A tyrosine on a β-strand, with two threonines and an isoleucine close by, is the most distinctive feature of this site on the pyridoxamine 5'-phosphate oxidase N-terminal domain-containing protein from Schleiferilactobacillus. The starting design was a helical minibinder of 91 residues. All structures and binding outcomes described here came from computation, and none was measured.

Target sequence: MSKEEIDLNQESGGQAPVDTIGQAEQLLKEATVMQFSTIDKRGFPNIVALTPLKLERSLKQVLFYTDRDTTTVHNIVESSKVSIYCFNERHHCSVGLQGYAGLVSRSEIQKSYVNDLTKYQKSLNYKHPVFLRFTTIFVKVRYQDNVTFQKLLN

Starting binder sequence: LERLRAEAERLAERWDAEGDDALELFFLQMARAKSREDLEERIQEYRDMVSDMSGPEAEEFDRLAAAVVGGDLAALAELGVKTRDLLAAQR

Computed backbone of the complex, before any changes:
């Protein structure tokens, strides 16, 4: 009985249970890598895979760990505009974030930041390790056949 | 603008020596402004990052931002430190 009621909801063709923002939050929470796009000085996108921290992660903000001397950080000096993309093929869910990236002050870095690094991140042995703070302005979510685009108010 | 860029470069070097990556980046970004309009846009991007300002904090940020766009070199240094502190506090 309850299973047939679920099937009937599929036939309604409607706005039934679309929580695209909730799906985006879950995808970001679970992501082990995100595609991080910066603008180089010629105006071309530069895309790298970065491992996000779990600490302080939300639709509004994501922290990353990288080296100060990377192309990514050099590009952020020229323009703080960043796009982030992550995709879960199994769930047919993708999240695109547009916003700005900056660096976390060394005086702000706490033991919790270092403790949140994975073994992989620690093994990178960066010469000039820095934390990036990404702040989200716009979110685009695709969940199955549903697409939502919105400015993230706060 | 040339004086603002030179001061921003000096401040970036100072904060590099102090080990404050956030302030160094802030001043490097201001030093790369191509025009006063671009400088204003770069400041606005930081304003958009700082989402939890109180009314007085927002008024002070906006006053400093206007002073910087108008060429006030002391306001530039103050704006950088204020921005860092605001970003750190909004966790």
């Amino acid at each position: 009985m309850s299973k047939e009621e679920i099937d009937l909801n599929q036939e309604s063709g409607g706005q039934a249970p679309v929580d695209t923002i909730g799906q985006a939050e879950q995808l970001l929470k679970e992501a082990t890598v995100m595609q991080f796009s910066t603008i180089d000085k010629r105006g071309f996108p530069n895309i790298v895979a970065l491992t996000p921290l779990k600490l302080e992660r939300s639709l509004k903000q994501v922290l990353f760990y990288t080296d100060r001397d990377t192309t990514t950080v050099h590009n952020i000096v020229e323009s703080s505009k960043v796009s982030i993309y992550c995709f879960n093929e199994r769930h047919h869910c993708s999240v695109g974030l547009q916003g700005y990236a900056g660096l976390v002050s060394r005086s702000e870095i706490q033991k919790s930041y270092v403790n949140d690094l994975t073994k992989y991140q620690k093994s990178l042995n960066y010469k000039h390790p820095v934390f990036l703070r990404f702040t989200t302005i716009f979110v685009k979510v695709r969940y199955q056949d549903n697409v939502t685009f919105q400015k993230l108010l706060n | 603008l040339e004086r603002l860029r030179a001061e921003a470069e000096r401040l970036a070097e100072r904060w590099d020596a102090e080990g404050d990556d956030a302030l160094e980046l802030f001043f490097l970004q201001m030093a790369r402004a191509k025009s006063r309009e671009d400088l204003e846009e770069r400041i606005q991007e930081y304003r958009d990052m700082v989402s939890d300002m109180s009314g007085p904090e927002a008024e002070e940020f906006d006053r400093l931002a206007a002073a910087v766009v108008g060429g006030d070199l002391a306001a530039l240094a103050e704006l950088g430190v204020k921005t860092r502190d605001l970003l750190a506090a909004q966790r």

The binder's second helix lay across target I76, V77 and L103, and its third helix covered the tyrosine, target Y100. Each round changed the binder and compared the result with the working design, the best one so far.

## Round 1: S51→F

With S51→F, predicted binding went up. The serine, in the loop after the binder's third helix, had touched only target N154. Phenylalanine kept that contact and also reached target K60 and T135, while binder D21 lost its packing against target L103. The larger side chain probably helped by covering surface that serine could not reach. F51 entered the working design.

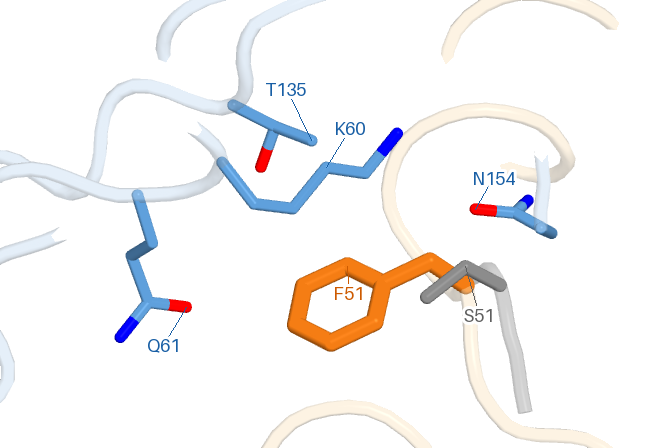
S51→F beside target K60, Q61, T135 and N154, with the old side chain in gray, the new one in orange and target residues in blue. Dashes in these pictures mark polar contacts in a single prediction; the text goes by what most predictions agree on, which may be fewer bonds.

## Round 2: D48→F

The D48→F change was neutral for predicted binding. In the third helix, aspartate had rested against target Y100 alone, whereas phenylalanine also spread over target T135, T136 and I137. An aromatic ring suits such a partly nonpolar patch, so the contacts do not explain the lack of a gain. The working design kept D48.

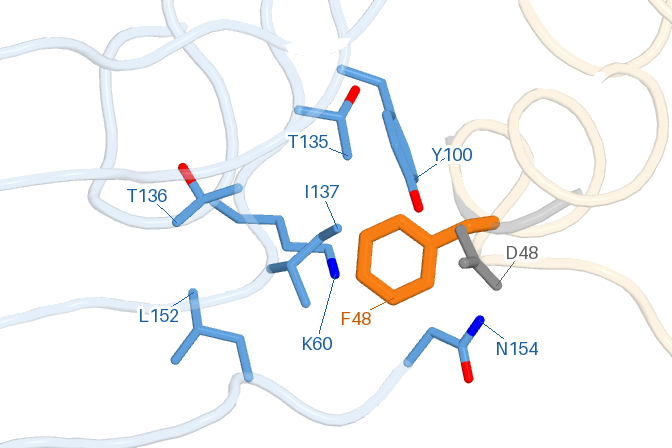
D48→F among target K60, Y100, T135, T136, I137, L152 and N154.

## Round 3: E41→K and L87→E

E41→K with L87→E was predicted to bind far more loosely than the working design. The third helix's E41 had formed a salt bridge with target K81, and the fifth helix's L87 had only grazed target E108 and R133. The variant could not be placed reliably on the target, so its new contacts are unknown. A lysine facing K81 would plausibly turn attraction into repulsion, but the two changes cannot be judged separately. Both were dropped.

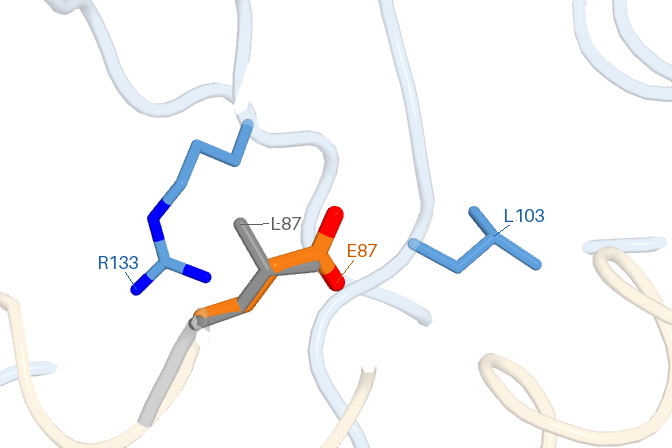
L87→E near target L103 and R133.

## Round 4: L25→Y and A88→M

When L25→Y and A88→M were made together, predicted binding fell sharply. L25, in the second helix, had nestled among target I76, V77, G102 and L103, while A88, in the fifth, had touched target E108. No dependable model of the complex emerged. Tyrosine may have been too bulky and polar for the leucine's hydrophobic seat, though the longer methionine could also have interfered. Neither was kept.

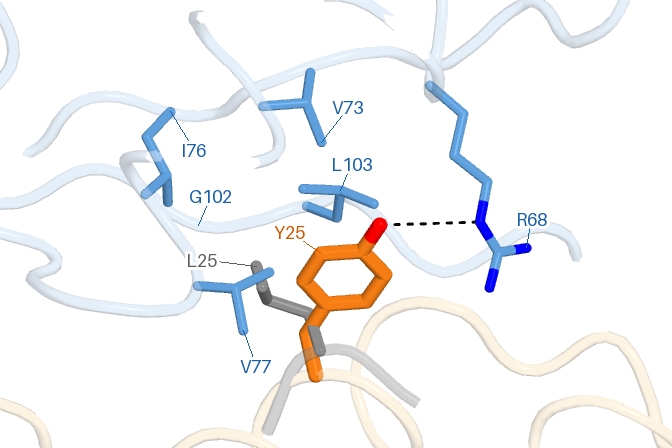
L25→Y with target R68, V73, I76, V77, G102 and L103.

## Round 5: E45→L

The E45→L change hurt predicted binding badly. This glutamate in the third helix had hydrogen-bonded to target S80 while lying against target Y100, and with leucine the binder's placement became uncertain. Leucine can pack against a ring but has no side-chain group to accept a hydrogen bond, which suggests that the link to S80 mattered. E45 stayed.

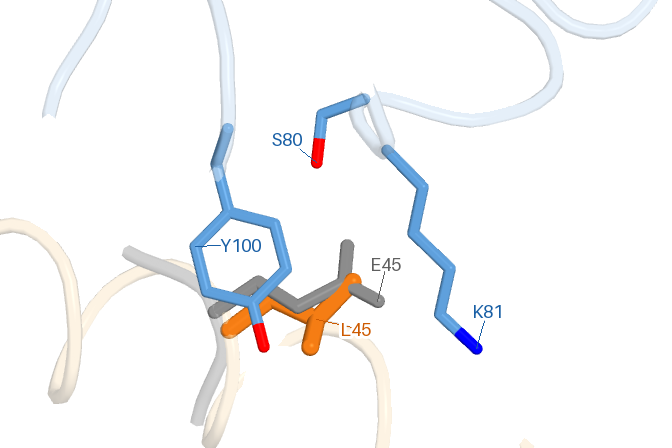
E45→L next to target S80, K81 and Y100.

## Round 6: G19→Q

G19→Q was probably indistinguishable from the working design in predicted binding. The glycine, in the loop before the second helix, had hydrogen-bonded to target R106 through its backbone. Glutamine preserved that bond and added some packing against the same arginine. A backbone bond needs no particular side chain, which may explain the tolerance. G19 was retained.

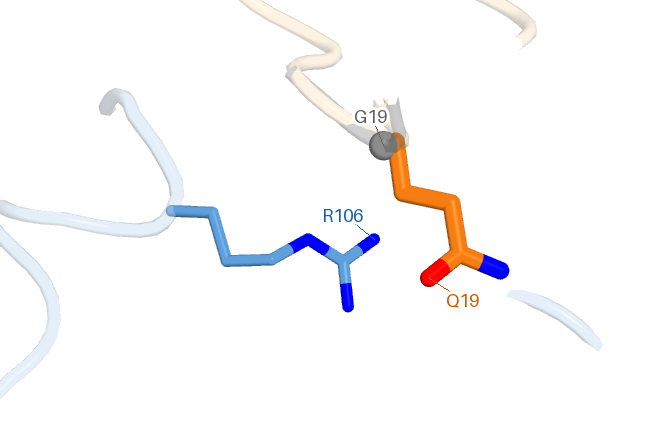
G19→Q beside target R106.

## Round 7: L28→F

With L28→F, predicted binding dropped steeply. Both side chains at this second-helix position rested on target V77. Elsewhere, binder D21 regained contact with target L103, and binder F51 lost contact with target T135. These small shifts do not account for so large a loss, although the rigid ring may have disturbed how the helix sat. The working design kept L28.

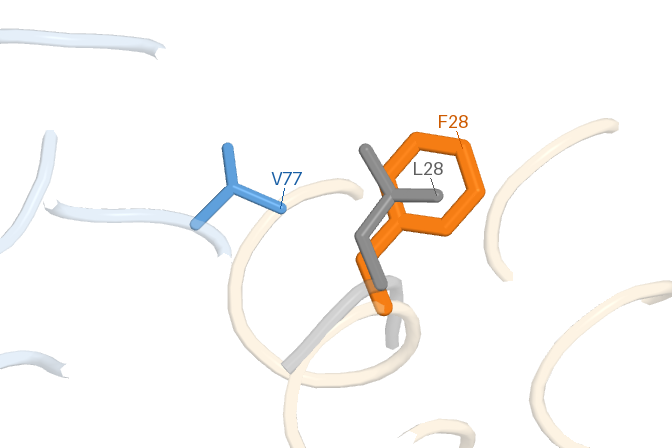
L28→F against target V77.

## Round 8: R32→Q and L87→F

The pair R32→Q and L87→F was predicted to weaken binding greatly. R32, in the second helix, had lain against target V77 and E78 and formed a salt bridge with E78, whereas glutamine hardly reached either. F87 packed against target R133 more fully than leucine had, and binder A88 gained a backbone hydrogen bond to target E108. Losing the hold on E78 is a plausible cause, but a cost from F87 cannot be excluded. Both changes were discarded.

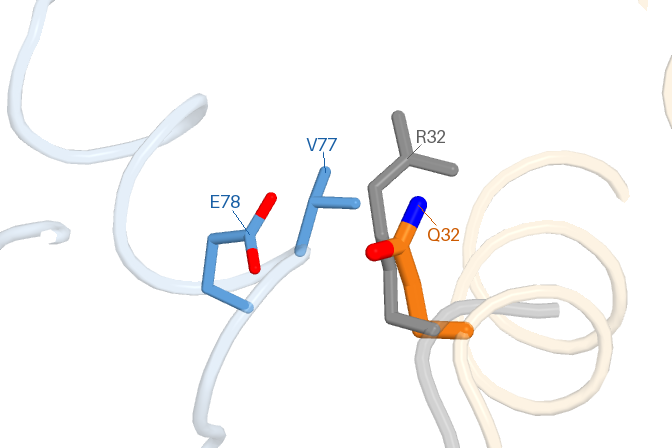
R32→Q near target V77 and E78.

## Round 9: E24→V

E24→V was predicted to bind more tightly than the working design. The glutamate, in the second helix, had formed a salt bridge with target R68, yet valine made no lasting contact with the target. Elsewhere, binder R42 gained a hydrogen bond to the backbone of target V77. The contacts explain this only in part. Binder D16 and D21 had also paired with R68 in the starting design, so a third acid may have been surplus, and its removal may have let the helices settle differently. V24 was carried forward alongside F51.

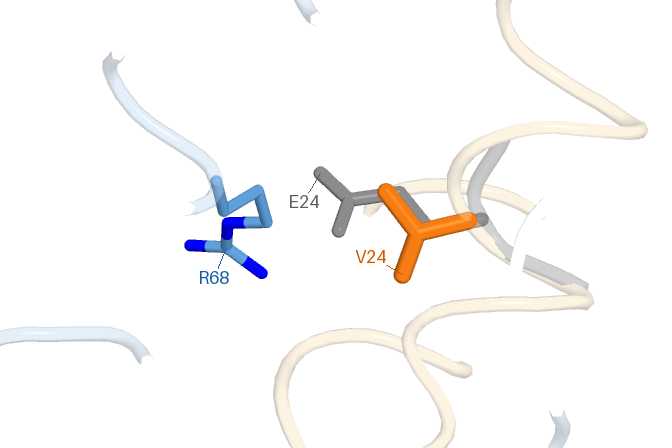
E24→V near target R68.

## Round 10: L28→P and E45→T

With L28→P and E45→T, predicted binding went down by a wide margin. L28 had covered target V77, and E45 had engaged target S80 and Y100, but the variant had no trustworthy bound position. Proline tends to break a helix, and threonine may be too short to reach S80, so either could have been responsible. Neither change was adopted.

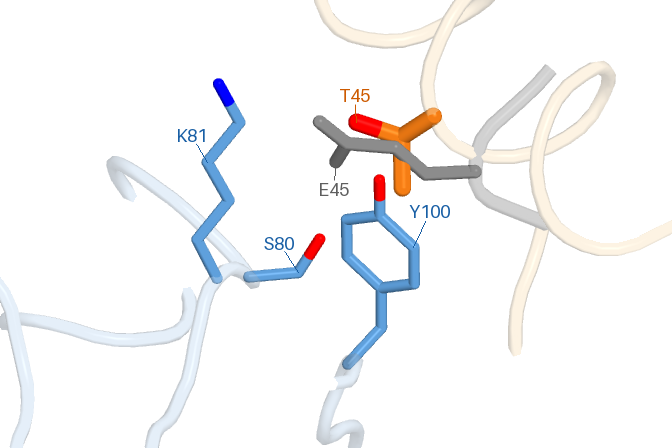
E45→T with target S80, K81 and Y100.

## Round 11: A22→F and R32→H

The combination of A22→F and R32→H was neutral for predicted binding. At position 22 of the second helix, phenylalanine touched target L103 and S105, as alanine had. Histidine kept the arginine's packing on target V77 and E78, traded the salt bridge for a hydrogen bond to E78, and removed a like-charge approach to target K41. Binder D21 also gained a hydrogen bond to target H128. Continued contact with E78 may be why this pair was tolerated when the one containing Q32 was not. The working design was unchanged.

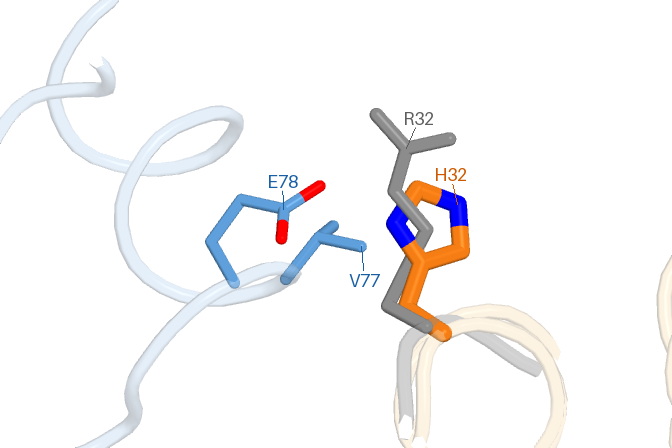
R32→H beside target V77 and E78.

## Round 12: D48→F and F51→Q

D48→F with F51→Q came out tighter than the working design in the prediction. Where D48 had touched only target Y100, F48 also covered target T135, T136, I137 and N154, and made a backbone hydrogen bond to N154. F51 had by now been touching only T135, while Q51 reached both T135 and N154. Binder M49 lost contact with T135, and binder D21 gained packing and a hydrogen bond with target H128.

D48→F had been neutral in round 2, when F51 and E24 were present. Two rings may have competed for the surface around T135, with a flexible glutamine leaving more room, but neither change can be credited alone. F48 and Q51 joined V24 in the working design.

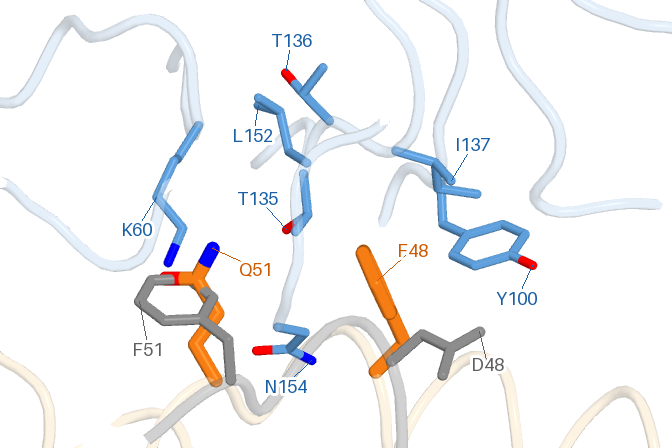
D48→F and F51→Q among target K60, Y100, T135, T136, I137, L152 and N154.

## Round 13: A22→F

With A22→F on its own, predicted binding stayed put. Alanine had touched target L103 and S105, and phenylalanine touched only S105. Binder L25 also lost contact with target G102, as did binder A88 with target E108. The ring appeared to be accommodated without finding useful new surface, and A22 remained.

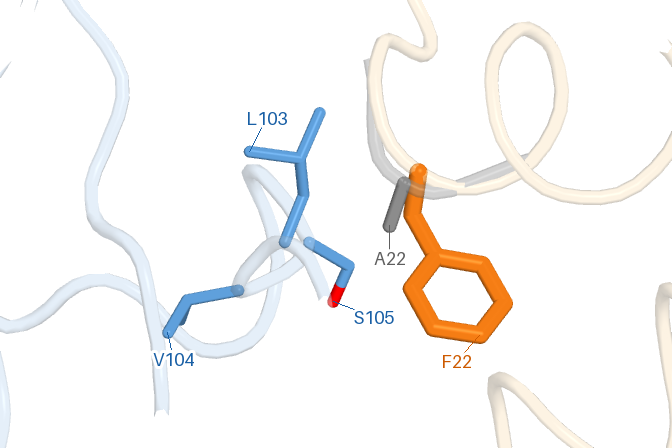
A22→F near target L103, V104 and S105.

## Round 14: E13→R

The E13→R change made no real difference to predicted binding. Neither residue at this first-helix position held a steady contact with the target, which probably explains why reversing the charge mattered so little. E13 was kept.

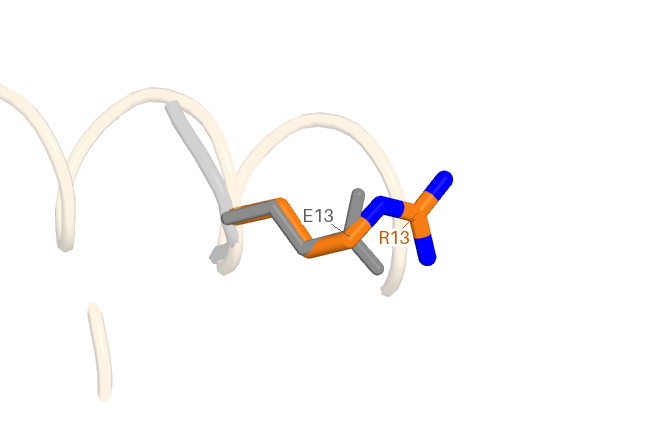
E13→R, with no target residue close enough to be drawn.

## Round 15: R91→Q

R91→Q was predicted to bind about as well as the working design. The binder's terminal arginine had formed salt bridges with target E56 and E108, hydrogen-bonded to target Q61, and packed against E108 and the like-charged target R133. Glutamine kept only the packing on E108 and added a hydrogen bond to target Y113. Relief from repulsion may have offset the lost bridges, or contacts at a mobile chain end may count for little. R91 stayed.

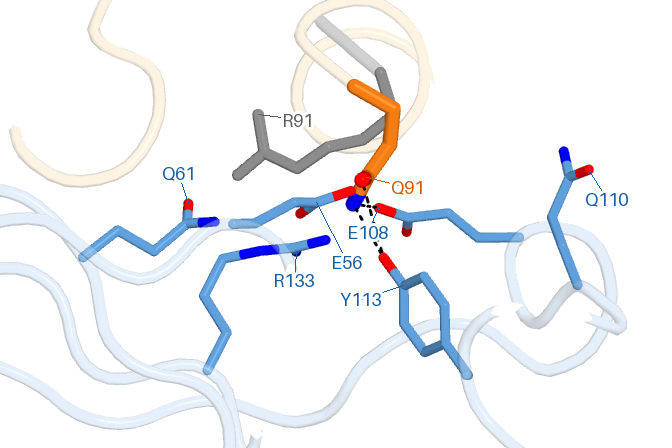
R91→Q among target E56, Q61, E108, Q110, Y113 and R133.

## Round 16: Q51→E

With Q51→E, predicted binding went down. Glutamine had packed against target T135 and N154, whereas glutamate only brushed them. The two are nearly the same size, so the likelier cause is the charge, which is costly to withdraw from water, or the loss of the amide's hydrogen-bond donor. Target K60 was nearby but offered no salt bridge. Q51 was retained.

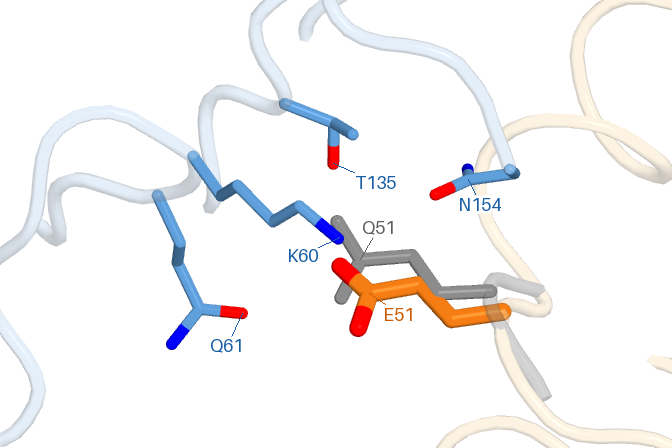
Q51→E beside target K60, Q61, T135 and N154.

## The final design

The best design was the one from round 12, which differed from the start by E24→V, D48→F and S51→Q. It was predicted to bind far better than the starting design, and its interface was modelled with confidence.

Final binder sequence: LERLRAEAERLAERWDAEGDDALVLFFLQMARAKSREDLEERIQEYRFMVQDMSGPEAEEFDRLAAAVVGGDLAALAELGVKTRDLLAAQR

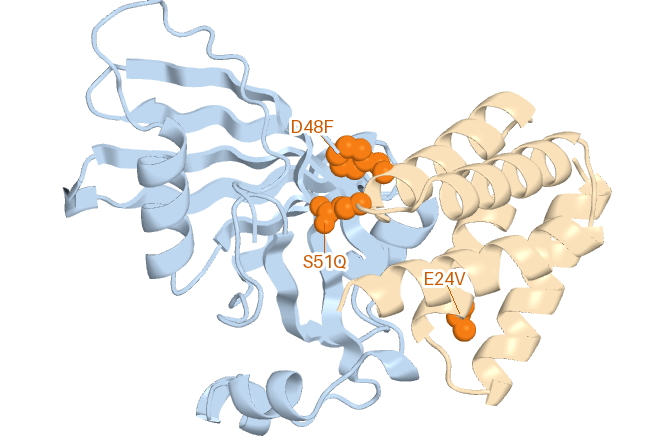
The whole final complex, with the target in pale blue, the binder in pale orange and the side chains that differ from the start as orange spheres.

## What this target wants

The predictions favored an interface carried by the binder's second and third helices. On the second, they favored leucines at 25 and 28 over the hydrophobic patch around target V77, and a residue at 32 able to bond with target E78. On the third, they favored glutamates at 41 and 45 for target K81 and S80, and phenylalanine at 48 across target Y100 and T135 to I137, paired with a neutral glutamine at 51. The evidence for 25, 32, 41 and the pairing of 48 with 51 rests on combined changes and is less certain.

Near target R68, the models kept binder D16 and D21 but preferred valine to a further acid at 24. Binder positions 13, 19, 22 and 91 tolerated the replacements tried without gaining from them. The predictions argued most directly against phenylalanine at 28, leucine at 45 and glutamate at 51. They also called for caution with lysine at 41, tyrosine at 25, proline at 28, glutamine at 32, threonine at 45 and the changes at 87 and 88, each of which was seen only in a pair with much weaker computed binding.